# Reading an antibody interface on a HotDog-domain protein, one replacement at a time

The target is the acyl-CoA thioesterase-like N-terminal HotDog domain-containing protein from Alphaproteobacteria.

Target sequence: MDQALPEGFSPHVRKSPLTDPWEPLYAKPGADRLILGVRVRPEHCNSRNMPHGGFLAAMADNAMGLSLGVSLAGDGRESAGLVTVSLTLDYLGSAKLGQWLEFDTDFVKLGRSICFAEATVRADGQPIARARATFKVQAAKAAA

Starting design, an antibody Fv with VH and VL each numbered sequentially from its first residue: VH: EVQLVESGGGLVQPGGSLRLSCAASGFTVTSHPIHWVRQAPGKGLEWVASINTGSGITYYADSVKGRFTISADTSKNTAYLQMNSLRAEDTAVYYCARQGDGGELDYWGQGTLVTVSS VL: DIQMTQSPSSLSASVGDRVTITCRASQSIFFFLAWYQQKPGKAPKLLIYSTSQLQSGVPSRFSGSRSGTDFTLTISSLQPEDFATYYCQQYLAAPLTFGQGTKVEIK

A model of the two together, with the target as the first chain:
């Protein structure tokens, strides 16, 4: 927590029960996306002190969903909900305690019913995973 | 029904201390972060502090860092704001508010007045 | 920190008027913008979240919109109970920040 944050990151204010044990989490706004950041701590790790593959997958899913939400809002569809249909990760490298992880959604495609996203996970700038996902667009709920 | 009730406001001398309470009902403080927002007489709203009890993470406005401490007692479903080294400019109505799922402040208490005056 | 600049600071209007209030963010906040209504001696009340989503129980005469970093609250036909002060607030990042408020008064 007391380490300097990379430029542009600030505390991520949206919460979810799944991610509470993993806080603090950070976000950096891009043009049409949110990059999530976190410093690796023991609660993110498997028993070998490396970020758990499931942790990386959950964070990548969250980052892609948030960035699709931002992209949908830019397309006038800010009330649409998203549900993950598929999520695939290729684990390309490892990371260790104290490294800075970034979950950067660098590809989105907005469809009427299905959206696509891809993200790169980097540890201190080095790619350690590539993620891709499809999301079902939920119909916007009418105003209550 | 979601409700938040603040208490503990009053008159205090500069340099003094005061503890505010925010009793929550209709939800658990572990499921929604709690915020303190203050409003000086005749002025606008100023965010003061927040706590996510699920993570234990707290944030503070620069104007209160080092002087104020937000905390919670989950067994009493209550958040607190400990205010130390109070200054005249801390005079305000203090509201507690619940953070909704999207991050917005969806429910607010009635407020409690803190007056810092000689 | 993200500054929220609200205009006008006050306005006078008659029942039935269309009222618009604007709020500008100092940097992109996407859709992370809320509007609150506050009557004298009362707590703020959430009207709109996510730029345009009405909170439960809020009349449909209230609406919100965005163009880039410019946000607008619109009251399509002002009612007597709408005379109040309105605040915008960004919630993309801590510290959370509010506009300075817009007081809507009886003409």
């Amino acid at each position: 927590m007391d380490q300097a944050l990379p430029e542009g990151f600030s505390p991520h204010v949206r919460k979810s029960p799944l991610t509470d044990p993993w806080e603090p989490l950070y976000a950096k706004p891009g043009a049409d996306r949110l990059i999530l950041g976190v410093r690796v701590r023991p609660e993110h790790c498997n028993s070998r002190n490396m970020p758990h593959g499931g942790f990386l997958a959950a964070m990548a899913d969250n980052a892609m969903g948030l960035s699709l939400g931002v992209s949908l809002a830019g397309d006038g569809r800010e009330s649409a909900g998203l549900v993950t249909v598929s999520l695939t990760l290729d684990y390309l490298g490892s990371a260790k305690l104290g490294q800075w992880l970034e979950f950067d959604t660098d590809f989105v495609k907005l469809g009427r019913s299905i959206c696509f996203a891809e993200a790169t996970v980097r540890a201190d700038g080095q790619p350690i995973a590539r993620a891709r996902a499809t999301f079902k667009v939920q119909a916007a709920k009418a105003a209550a | 029904e979601v409700q938040l009730v603040e208490s503990g406001g009053g008159l205090v001398q500069p340099g003094g201390s005061l503890r505010l309470s925010c009793a929550a009902s209709g939800f658990t403080v572990t499921s929604h972060p709690i915020h303190w927002v203050r409003q000086a007489p005749g002025k606008g709203l100023e965010w003061v502090a927040s706590i996510n009890t699920g993570s234990g993470i707290t944030y503070y406005a620069d104007s209160v860092k080092g002087r104020f401490t937000i905390s919670a007692d989950t067994s009493k479903n209550t958040a607190y704001l400990q205010m130390n080294s109070l200054r005249a400019e801390d005079t305000a109505v203090y509201y507690c508010a619940r953070q909704g799922d999207g991050g917005e402040l969806d429910y607010w208490g009635q407020g409690t007045l803190v007056t810092v005056s000689s | 920190d993200i500054q929220m600049t609200q205009s006008p600071s006050s306005l006078s209007a008659s029942v039935g008027d269309r009222v618009t209030i604007t709020c500008r963010a100092s940097q992109s906040i996407f859709f992370f913008l809320a509007w609150y209504q506050q009557k004298p001696g009362k707590a703020p009340k959430l009207l709109i979240y996510s730029t345009s989503q009405l909170q439960s129980g809020v009349p449909s005469r209230f609406s919100g919109s965005r163009s880039g970093t410019d946000f607008t609250l619109t009251i399509s036909s002002l009612q007597p109970e709408d005379f109040a002060t309105y605040y915008c607030q960004q919630y993309l990042a801590a510290p959370l920040t509010f506009g300075q408020g817009t007081k809507v008064e009886i003409k």

Every structure and every binding outcome below is a computer's estimate, drawn from scores on predicted interfaces; nobody has measured any of it.

## 1. VL Phe31, Ser52 and Leu92

What happens if three VL residues change at once: phenylalanine 31 to glutamate, serine 52 to glycine and leucine 92 to valine? The design is far inferior by the score, and the starting design remains the reference. There, Phe31 in CDR-L1 sits against the target's Val70 and Ala73, Ser52 in CDR-L2 hydrogen-bonds to Glu78, and Leu92 in CDR-L3 rests on Pro29 and Leu34. With the replacements, the model finds no reliable placement for any of the three. A charged glutamate probably suits the apolar Val70 and Ala73 poorly, but three changes made together can't be blamed one by one.

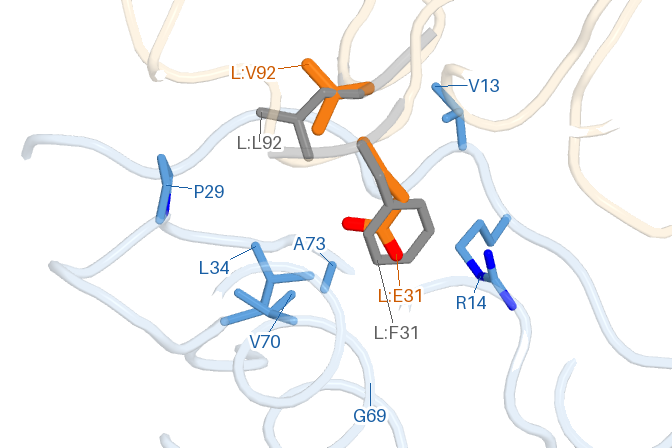
VL phenylalanine 31 to glutamate and leucine 92 to valine, laid onto the earlier design's pose, with old side chains gray, new ones orange and the target's Val13, Arg14, Pro29, Leu34, Gly69, Val70 and Ala73 blue. Here and below, any dashes link polar atoms that lie close in one sampled model; some don't hold up in repeat predictions, and the text doesn't count them.

## 2. VH Gly103

Glycine 103, in CDR-H3, has no steady contact with the target. Does replacing it, glycine 103 to aspartate, give the loop something to do? By the score the design is level with the reference, which stays. Yet the contacts do change: Asp103 forms a salt bridge with the target's Arg14, packs against it, and hydrogen-bonds to the backbone of Lys15. Opposite charges make that pairing sensible. Meanwhile Ala94 of VL loses its contact with Pro11, which may offset part of the gain.

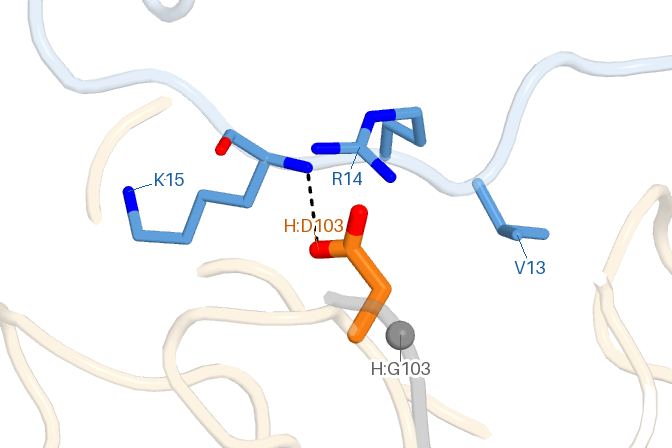
VH glycine 103 to aspartate, with the target's Val13, Arg14 and Lys15.

## 3. VH Asn52

How much rests on one polar side chain in CDR-H2? Try asparagine 52 to alanine. This design is far inferior by the score, and the reference stands. Asn52 hydrogen-bonds to the target's Asp20 and Glu23, whereas alanine's side chain cannot form hydrogen bonds at all. That loss is the likely reason, though the model gives Ala52 no dependable position from which to read new contacts.

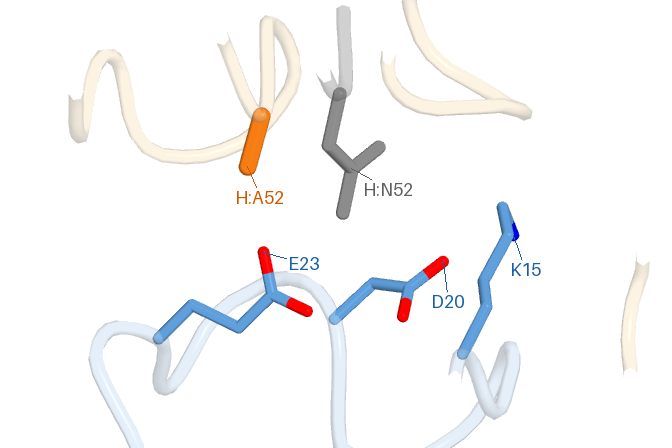
VH asparagine 52 to alanine, with the target's Lys15, Asp20 and Glu23.

## 4. VL Tyr91

Now take away a single hydroxyl, tyrosine 91 to phenylalanine, in CDR-L3. Does the target notice? Hardly: the score is about the same, and the reference is kept. Tyr91 only skirts the target's Val13, and Phe91 does likewise. The missing hydroxyl had no recorded contact with the target, which probably explains the indifference.

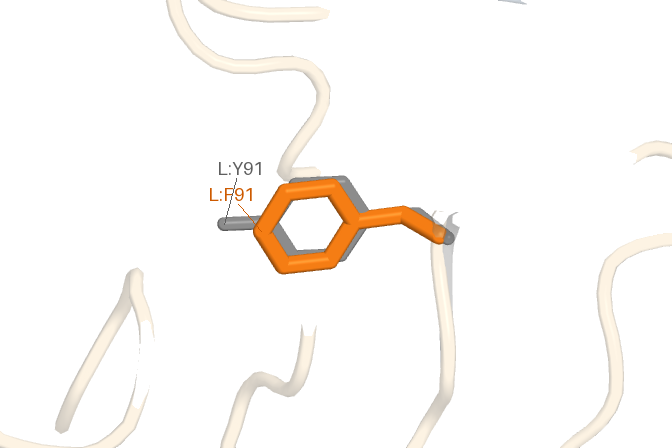
VL tyrosine 91 to phenylalanine, with no target residue close enough to be drawn.

## 5. VH Asn52 again

If alanine lacks polarity at position 52, could a larger side chain that still carries a polar group serve instead? The replacement is asparagine 52 to tyrosine. Again the design is far inferior by the score, and it is not carried forward. The hydrogen bonds from Asn52 to the target's Asp20 and Glu23 have no confident substitute in the model. Tyrosine can hydrogen-bond, so its much greater size is the likelier obstacle. Taken with the alanine result, this suggests a site that needs a side chain both polar and compact.

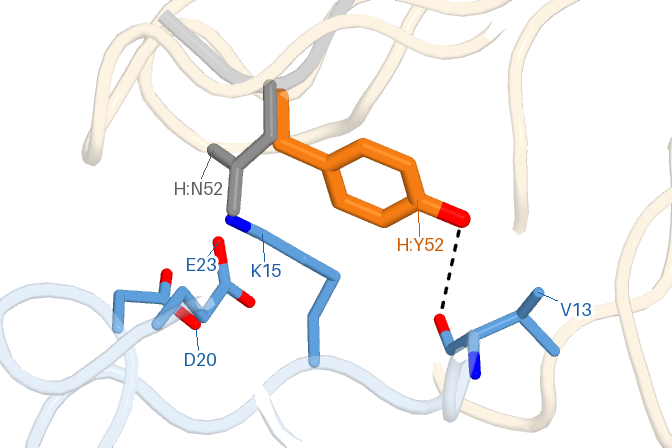
VH asparagine 52 to tyrosine, with the target's Val13, Lys15, Asp20 and Glu23.

## 6. VL Ala93

Would a little more apolar bulk help in CDR-L3, with alanine 93 to valine? By the score this design matches the reference, which is retained. Ala93 merely comes near the target's Ser10, Pro11 and Val13; Val93 packs properly on Ser10 and Pro11, as its larger side chain would allow. Nearby, Ala94 gains a backbone-to-backbone hydrogen bond with Pro11 and Leu96 reaches Val13, while Phe32 lets go of Leu34. On paper that is a net gain in contacts, and they do not explain why the score stays put.

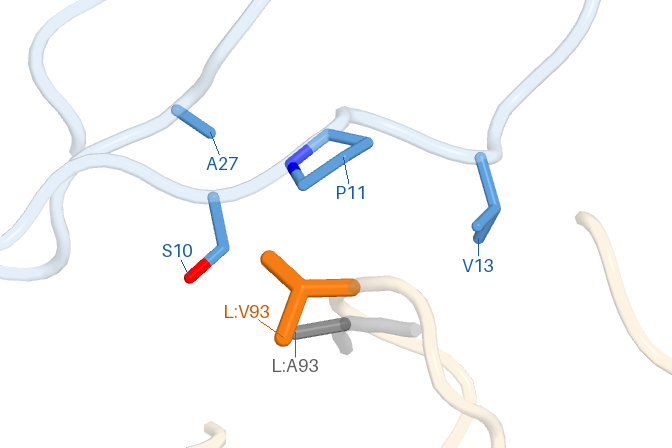
VL alanine 93 to valine, with the target's Ser10, Pro11, Val13 and Ala27.

## 7. VH Pro33, Gly54 and Tyr59

What of three heavy-chain changes together: proline 33 to valine, glycine 54 to asparagine and tyrosine 59 to tryptophan? The result is far inferior by the score, leaving the reference unchanged. Before, Pro33 in CDR-H1 lies on the target's Lys15, Gly54 in CDR-H2 just approaches Asp20, and Tyr59, also in CDR-H2, packs on Pro11. Afterwards none of the three has a trustworthy placement. Tryptophan is bulkier than tyrosine and may not fit, but this design cannot say which replacement does the damage.

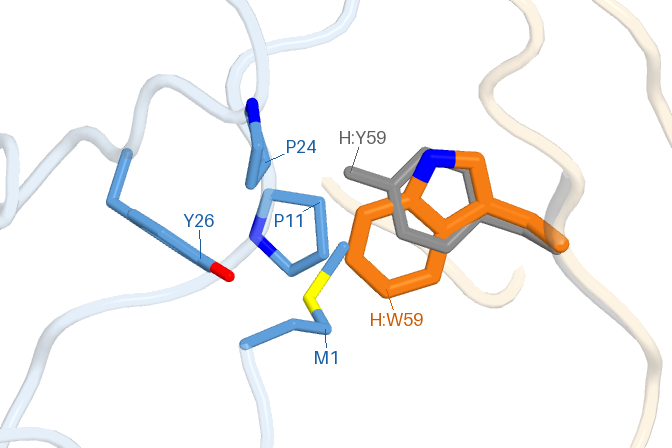
VH tyrosine 59 to tryptophan, laid onto the earlier design's pose, with the target's Met1, Pro11, Pro24 and Tyr26.

## 8. VH Pro33 and Gly102, VL Phe32

Consider another trio: in VH, proline 33 to isoleucine and glycine 102 to tyrosine; in VL, phenylalanine 32 to tyrosine. This design is superior by the score and becomes the reference. Ile33 packs on the target's Val13 as well as Lys15, where Pro33 had only Lys15. Tyr102, in CDR-H3, stays at the edge of Arg14, just as glycine did. Tyr32, in CDR-L1, actually loosens its hold on Arg14 and Leu34. Elsewhere Asn52 picks up a hydrogen bond to Lys15, and Tyr59 reaches Val13. Isoleucine's apolar bulk next to Val13 is a plausible contributor, but the credit belongs to the set.

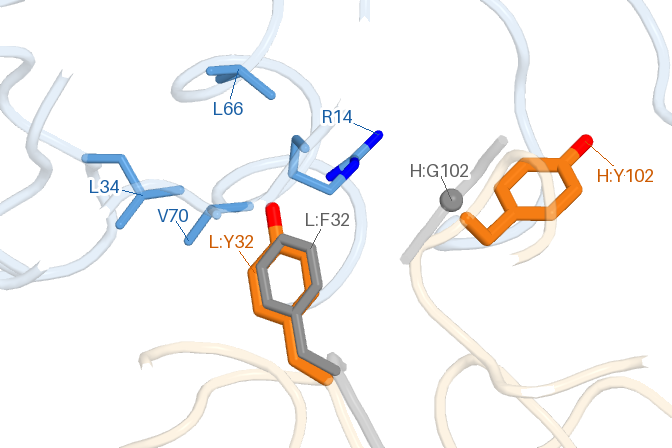
VL phenylalanine 32 to tyrosine and VH glycine 102 to tyrosine, with the target's Arg14, Leu34, Leu66 and Val70.

## 9. VL Phe30

Must an apolar patch be met by an aromatic ring? In CDR-L1, phenylalanine 30 to leucine puts that to the test, alone. The design is superior by the score, and it is the new reference. Phe30 packs on the target's Pro29 and Val70; Leu30 keeps both and adds Leu34, while neighboring Ser28 settles against Pro29. Perhaps the smaller, still apolar leucine simply fits better among these residues.

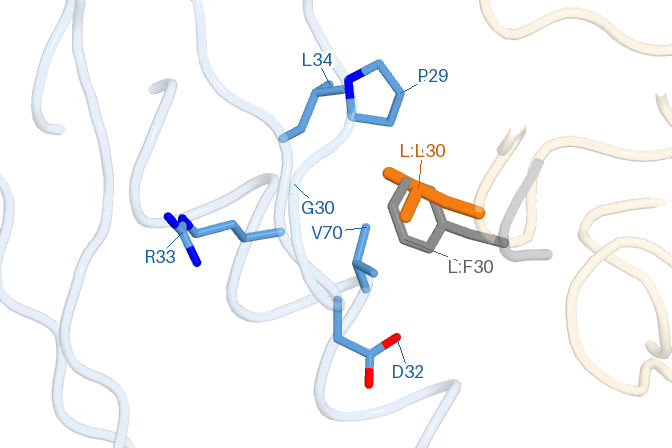
VL phenylalanine 30 to leucine, with the target's Pro29, Gly30, Asp32, Arg33, Leu34 and Val70.

## 10. VH Gly54 and Tyr102, VL Tyr32

Next come glycine 54 to serine and tyrosine 102 to asparagine in VH, with tyrosine 32 to arginine in VL. Can polar groups improve these spots? The combination is inferior by the score, so the reference holds. Ser54 does gain a hydrogen bond to the target's Lys15 and packs on Asp20, but Asn52 loses its own bond to Lys15. Asn102 has no steady contact, where Tyr102 at least neared Arg14 and Ala80. Tyr32 had packed on Leu34; Arg32 instead brings its positive charge close to Arg14. Repulsion between like charges may be part of the cost, though the three changes are not separated.

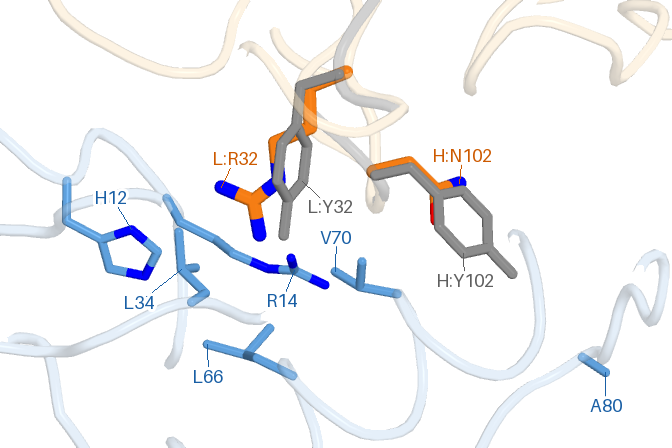
VL tyrosine 32 to arginine and VH tyrosine 102 to asparagine, with the target's His12, Arg14, Leu34, Leu66, Val70 and Ala80.

## 11. VH Gly103, VL Gln53 and Ala94

Glycine 103 to aspartate returns, now accompanied in VL by glutamine 53 to asparagine and alanine 94 to phenylalanine. Does company change the answer? This design is superior by the score and is carried forward. Asp103 again forms its salt bridge with the target's Arg14. Asn53, in CDR-L2, stays on the fringe of Glu78, as glutamine did. Phe94, in CDR-L3, packs on Pro11 and Val13, and its backbone hydrogen-bonds to Ser10. There are losses too: Asn52 lets go of Lys15, and Leu30 of Leu34. The large apolar ring of Phe94 probably helps cover Pro11 and Val13, but its share of the improvement is not isolated.

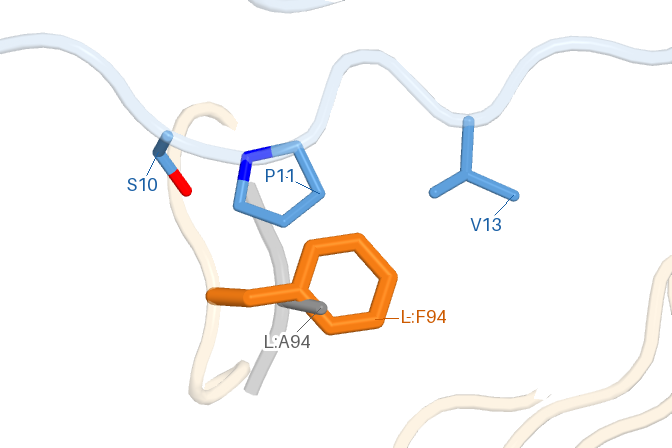
VL alanine 94 to phenylalanine, with the target's Ser10, Pro11 and Val13.

## 12. VH Ser31 and Ile57, VL Leu30

What if leucine 30 to phenylalanine restores the original VL residue, while VH takes serine 31 to alanine and isoleucine 57 to methionine? The score comes out about even, and the reference stays. Phe30 keeps the target's Pro29 and Val70. Ala31 remains only near Lys15, as serine was, while Met57 now packs on Pro24. Asn52 regains Lys15 and VL Ser52 bonds to Glu78, but Ile33 loses Val13, and Phe94 loses both its backbone bond to Ser10 and its packing on Pro11. Gains and losses may roughly cancel.

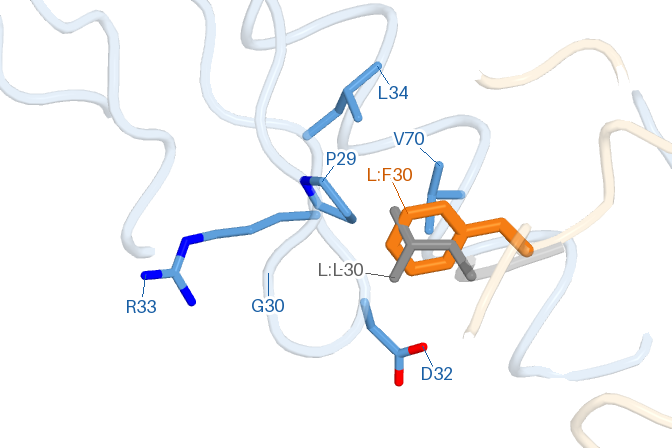
VL leucine 30 to phenylalanine, with the target's Pro29, Gly30, Asp32, Arg33, Leu34 and Val70.

## 13. VH Tyr59

Is Tyr59 just a greasy surface that any long apolar side chain could replace? Tyrosine 59 to methionine asks this directly. The design is far inferior by the score and is set aside. Tyr59 packs on the target's Pro11 and Val13; Met59 keeps only Pro11. Ile57 gains Pro24, but the backbone hydrogen bonds from VH Asp101 to Arg14 and from VL Phe94 to Ser10 disappear. Methionine lacks tyrosine's aromatic ring, which may be why it covers less, although so large a drop seems more than these contacts explain.

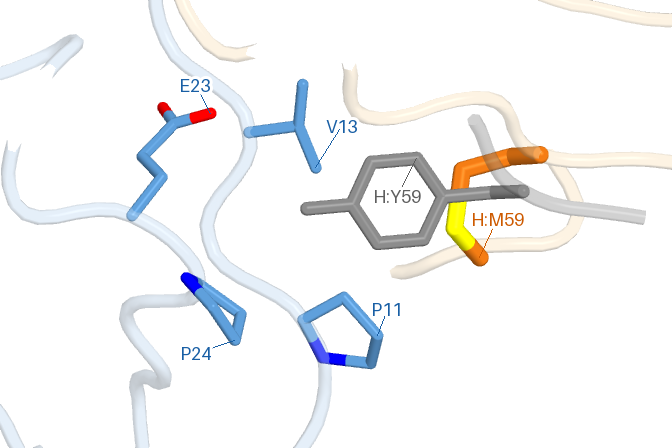
VH tyrosine 59 to methionine, with the target's Pro11, Val13, Glu23 and Pro24.

## 14. VL Ala93 again

Alanine 93 to valine has been seen before, in the starting design. Does it behave the same beside Phe94 and the other accepted changes? Here it is superior by the score, and the reference moves on. Val93 packs on the target's Ser10 and Pro11, where Ala93 only approached Ser10. Asn52 recovers its hydrogen bond to Lys15, Asp103 packs on Val13 and Leu30 on Leu34. In exchange, Ile33 loses Val13, Gln99 its bond to the backbone of Val13, and Asp101 its backbone bond to Arg14. The added apolar bulk is the same as before, so its value seems to depend on the surrounding interface.

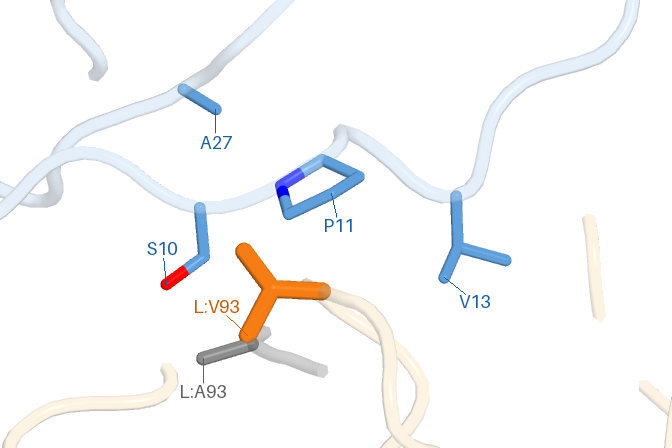
VL alanine 93 to valine, with the target's Ser10, Pro11, Val13 and Ala27.

## 15. VH Thr30

In CDR-H1, the backbone of Thr30 hydrogen-bonds to the target's Lys15. Does the side chain matter, then, if threonine 30 becomes leucine? Not noticeably: the design is on a par with the reference, which is kept. Leu30 only grazes Lys15, and the backbone bond is gone. Gln99 regains its hydrogen bond to the backbone of Val13, while Asp103 no longer packs there. One bond lost and another gained may balance out.

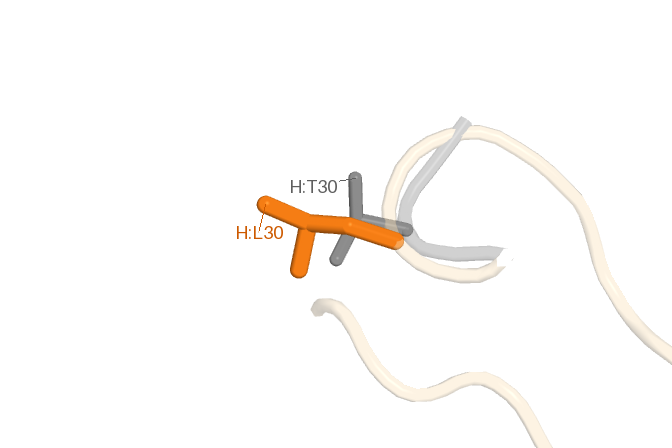
VH threonine 30 to leucine, with no target residue close enough to be drawn.

## 16. VL Ser56

Can a long, charged side chain find a partner at the edge of the interface? The replacement is serine 56 to lysine, in CDR-L2. Its score is essentially unchanged, and the reference remains. Ser56 lies loosely near the target's Ala143 and Ala144, and Lys56 makes no steady contact. These alanines offer no side-chain charge for lysine to pair with, which fits the lack of any benefit.

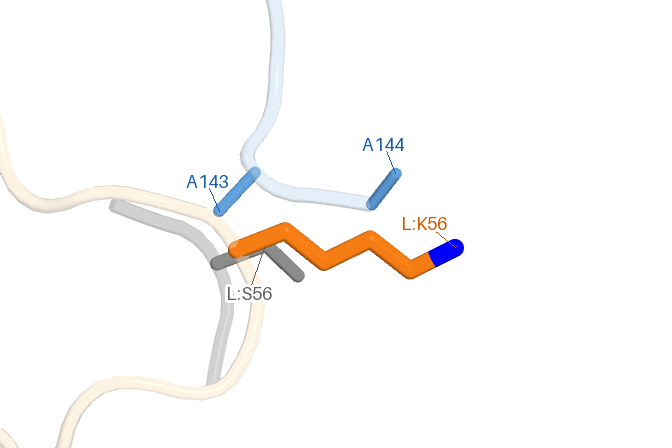
VL serine 56 to lysine, with the target's Ala143 and Ala144.

## 17. VH Thr53, VL Tyr91 and Leu92

Last, threonine 53 to serine in VH joins tyrosine 91 to aspartate and leucine 92 to valine in VL. What can such modest contact positions offer? The design is superior by the score and replaces the reference. Ser53 touches nothing steadily, as before, and Asp91 stays only near the target's Val13. Val92 keeps its backbone-to-backbone hydrogen bond with Val13 and its packing on Pro29, but gives up Leu34. The new contacts arise elsewhere: Gln99 bonds to the backbone of Val13, Ser28 to the backbone of Gly30, and Leu30 packs on Arg33, while Leu96 leaves Val13. Nothing at the replaced positions themselves explains the improvement, and the three are not separated.

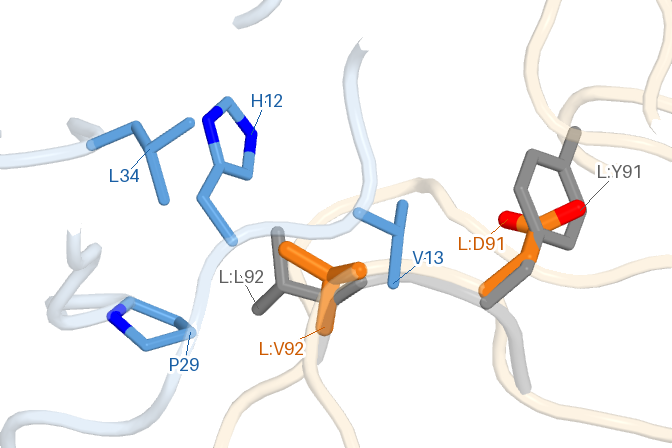
VL leucine 92 to valine and tyrosine 91 to aspartate, with the target's His12, Val13, Pro29 and Leu34.

## The design that results

This last design is the best overall, far superior by the score to the starting one.

Final design, VH and VL: VH: EVQLVESGGGLVQPGGSLRLSCAASGFTVTSHIIHWVRQAPGKGLEWVASINSGSGITYYADSVKGRFTISADTSKNTAYLQMNSLRAEDTAVYYCARQGDYDELDYWGQGTLVTVSS VL: DIQMTQSPSSLSASVGDRVTITCRASQSILFYLAWYQQKPGKAPKLLIYSTSNLQSGVPSRFSGSRSGTDFTLTISSLQPEDFATYYCQQDVVFPLTFGQGTKVEIK

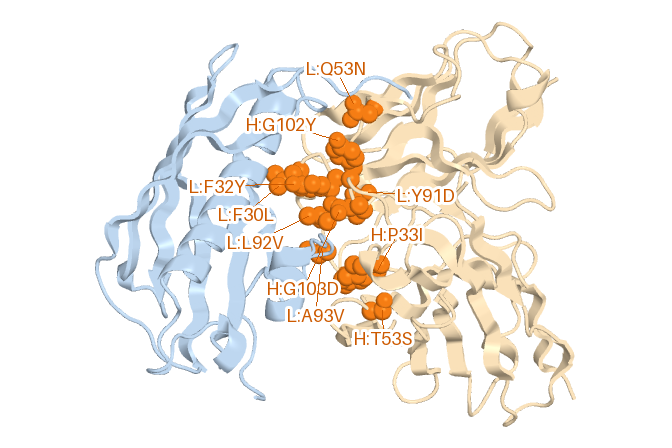
The whole final complex, with the target pale blue, the binder pale orange and the side chains that differ from the start shown as orange spheres.

## What this target wants from a binder

The predictions favor keeping VH Asn52, compact and polar, facing the target's Asp20, Glu23 and Lys15: alanine and tyrosine each fail there alone. They also favor keeping Tyr59 over Pro11. Methionine fails there by itself; tryptophan fails only in company, so the case against it is weaker.

Around Pro11 and Val13, apolar side chains look welcome. VL Phe94 arrives within a superior set, and Val93 helps once that set is in place, though not in the starting design. VH Ile33 also belongs to a superior group, so its own worth is uncertain. Near Pro29, Leu34 and Val70, VL position 30 wants an apolar residue. Leucine improves on phenylalanine when tested alone, yet a later return to phenylalanine, alongside two other changes, costs nothing visible.

Charge should be matched to its neighbor. An acidic residue at VH 103 pairs with the target's Arg14, neutral in effect alone and part of a superior set later. Arginine at VL 32, near that same Arg14, and glutamate at VL 31, against Val70 and Ala73, both appear in inferior combinations and are best avoided, with the doubt that shared trials leave.

Finally, VL positions 56 and 91 and VH position 30 tolerate the single replacements tried, so the predictions give little reason to expect much from them alone.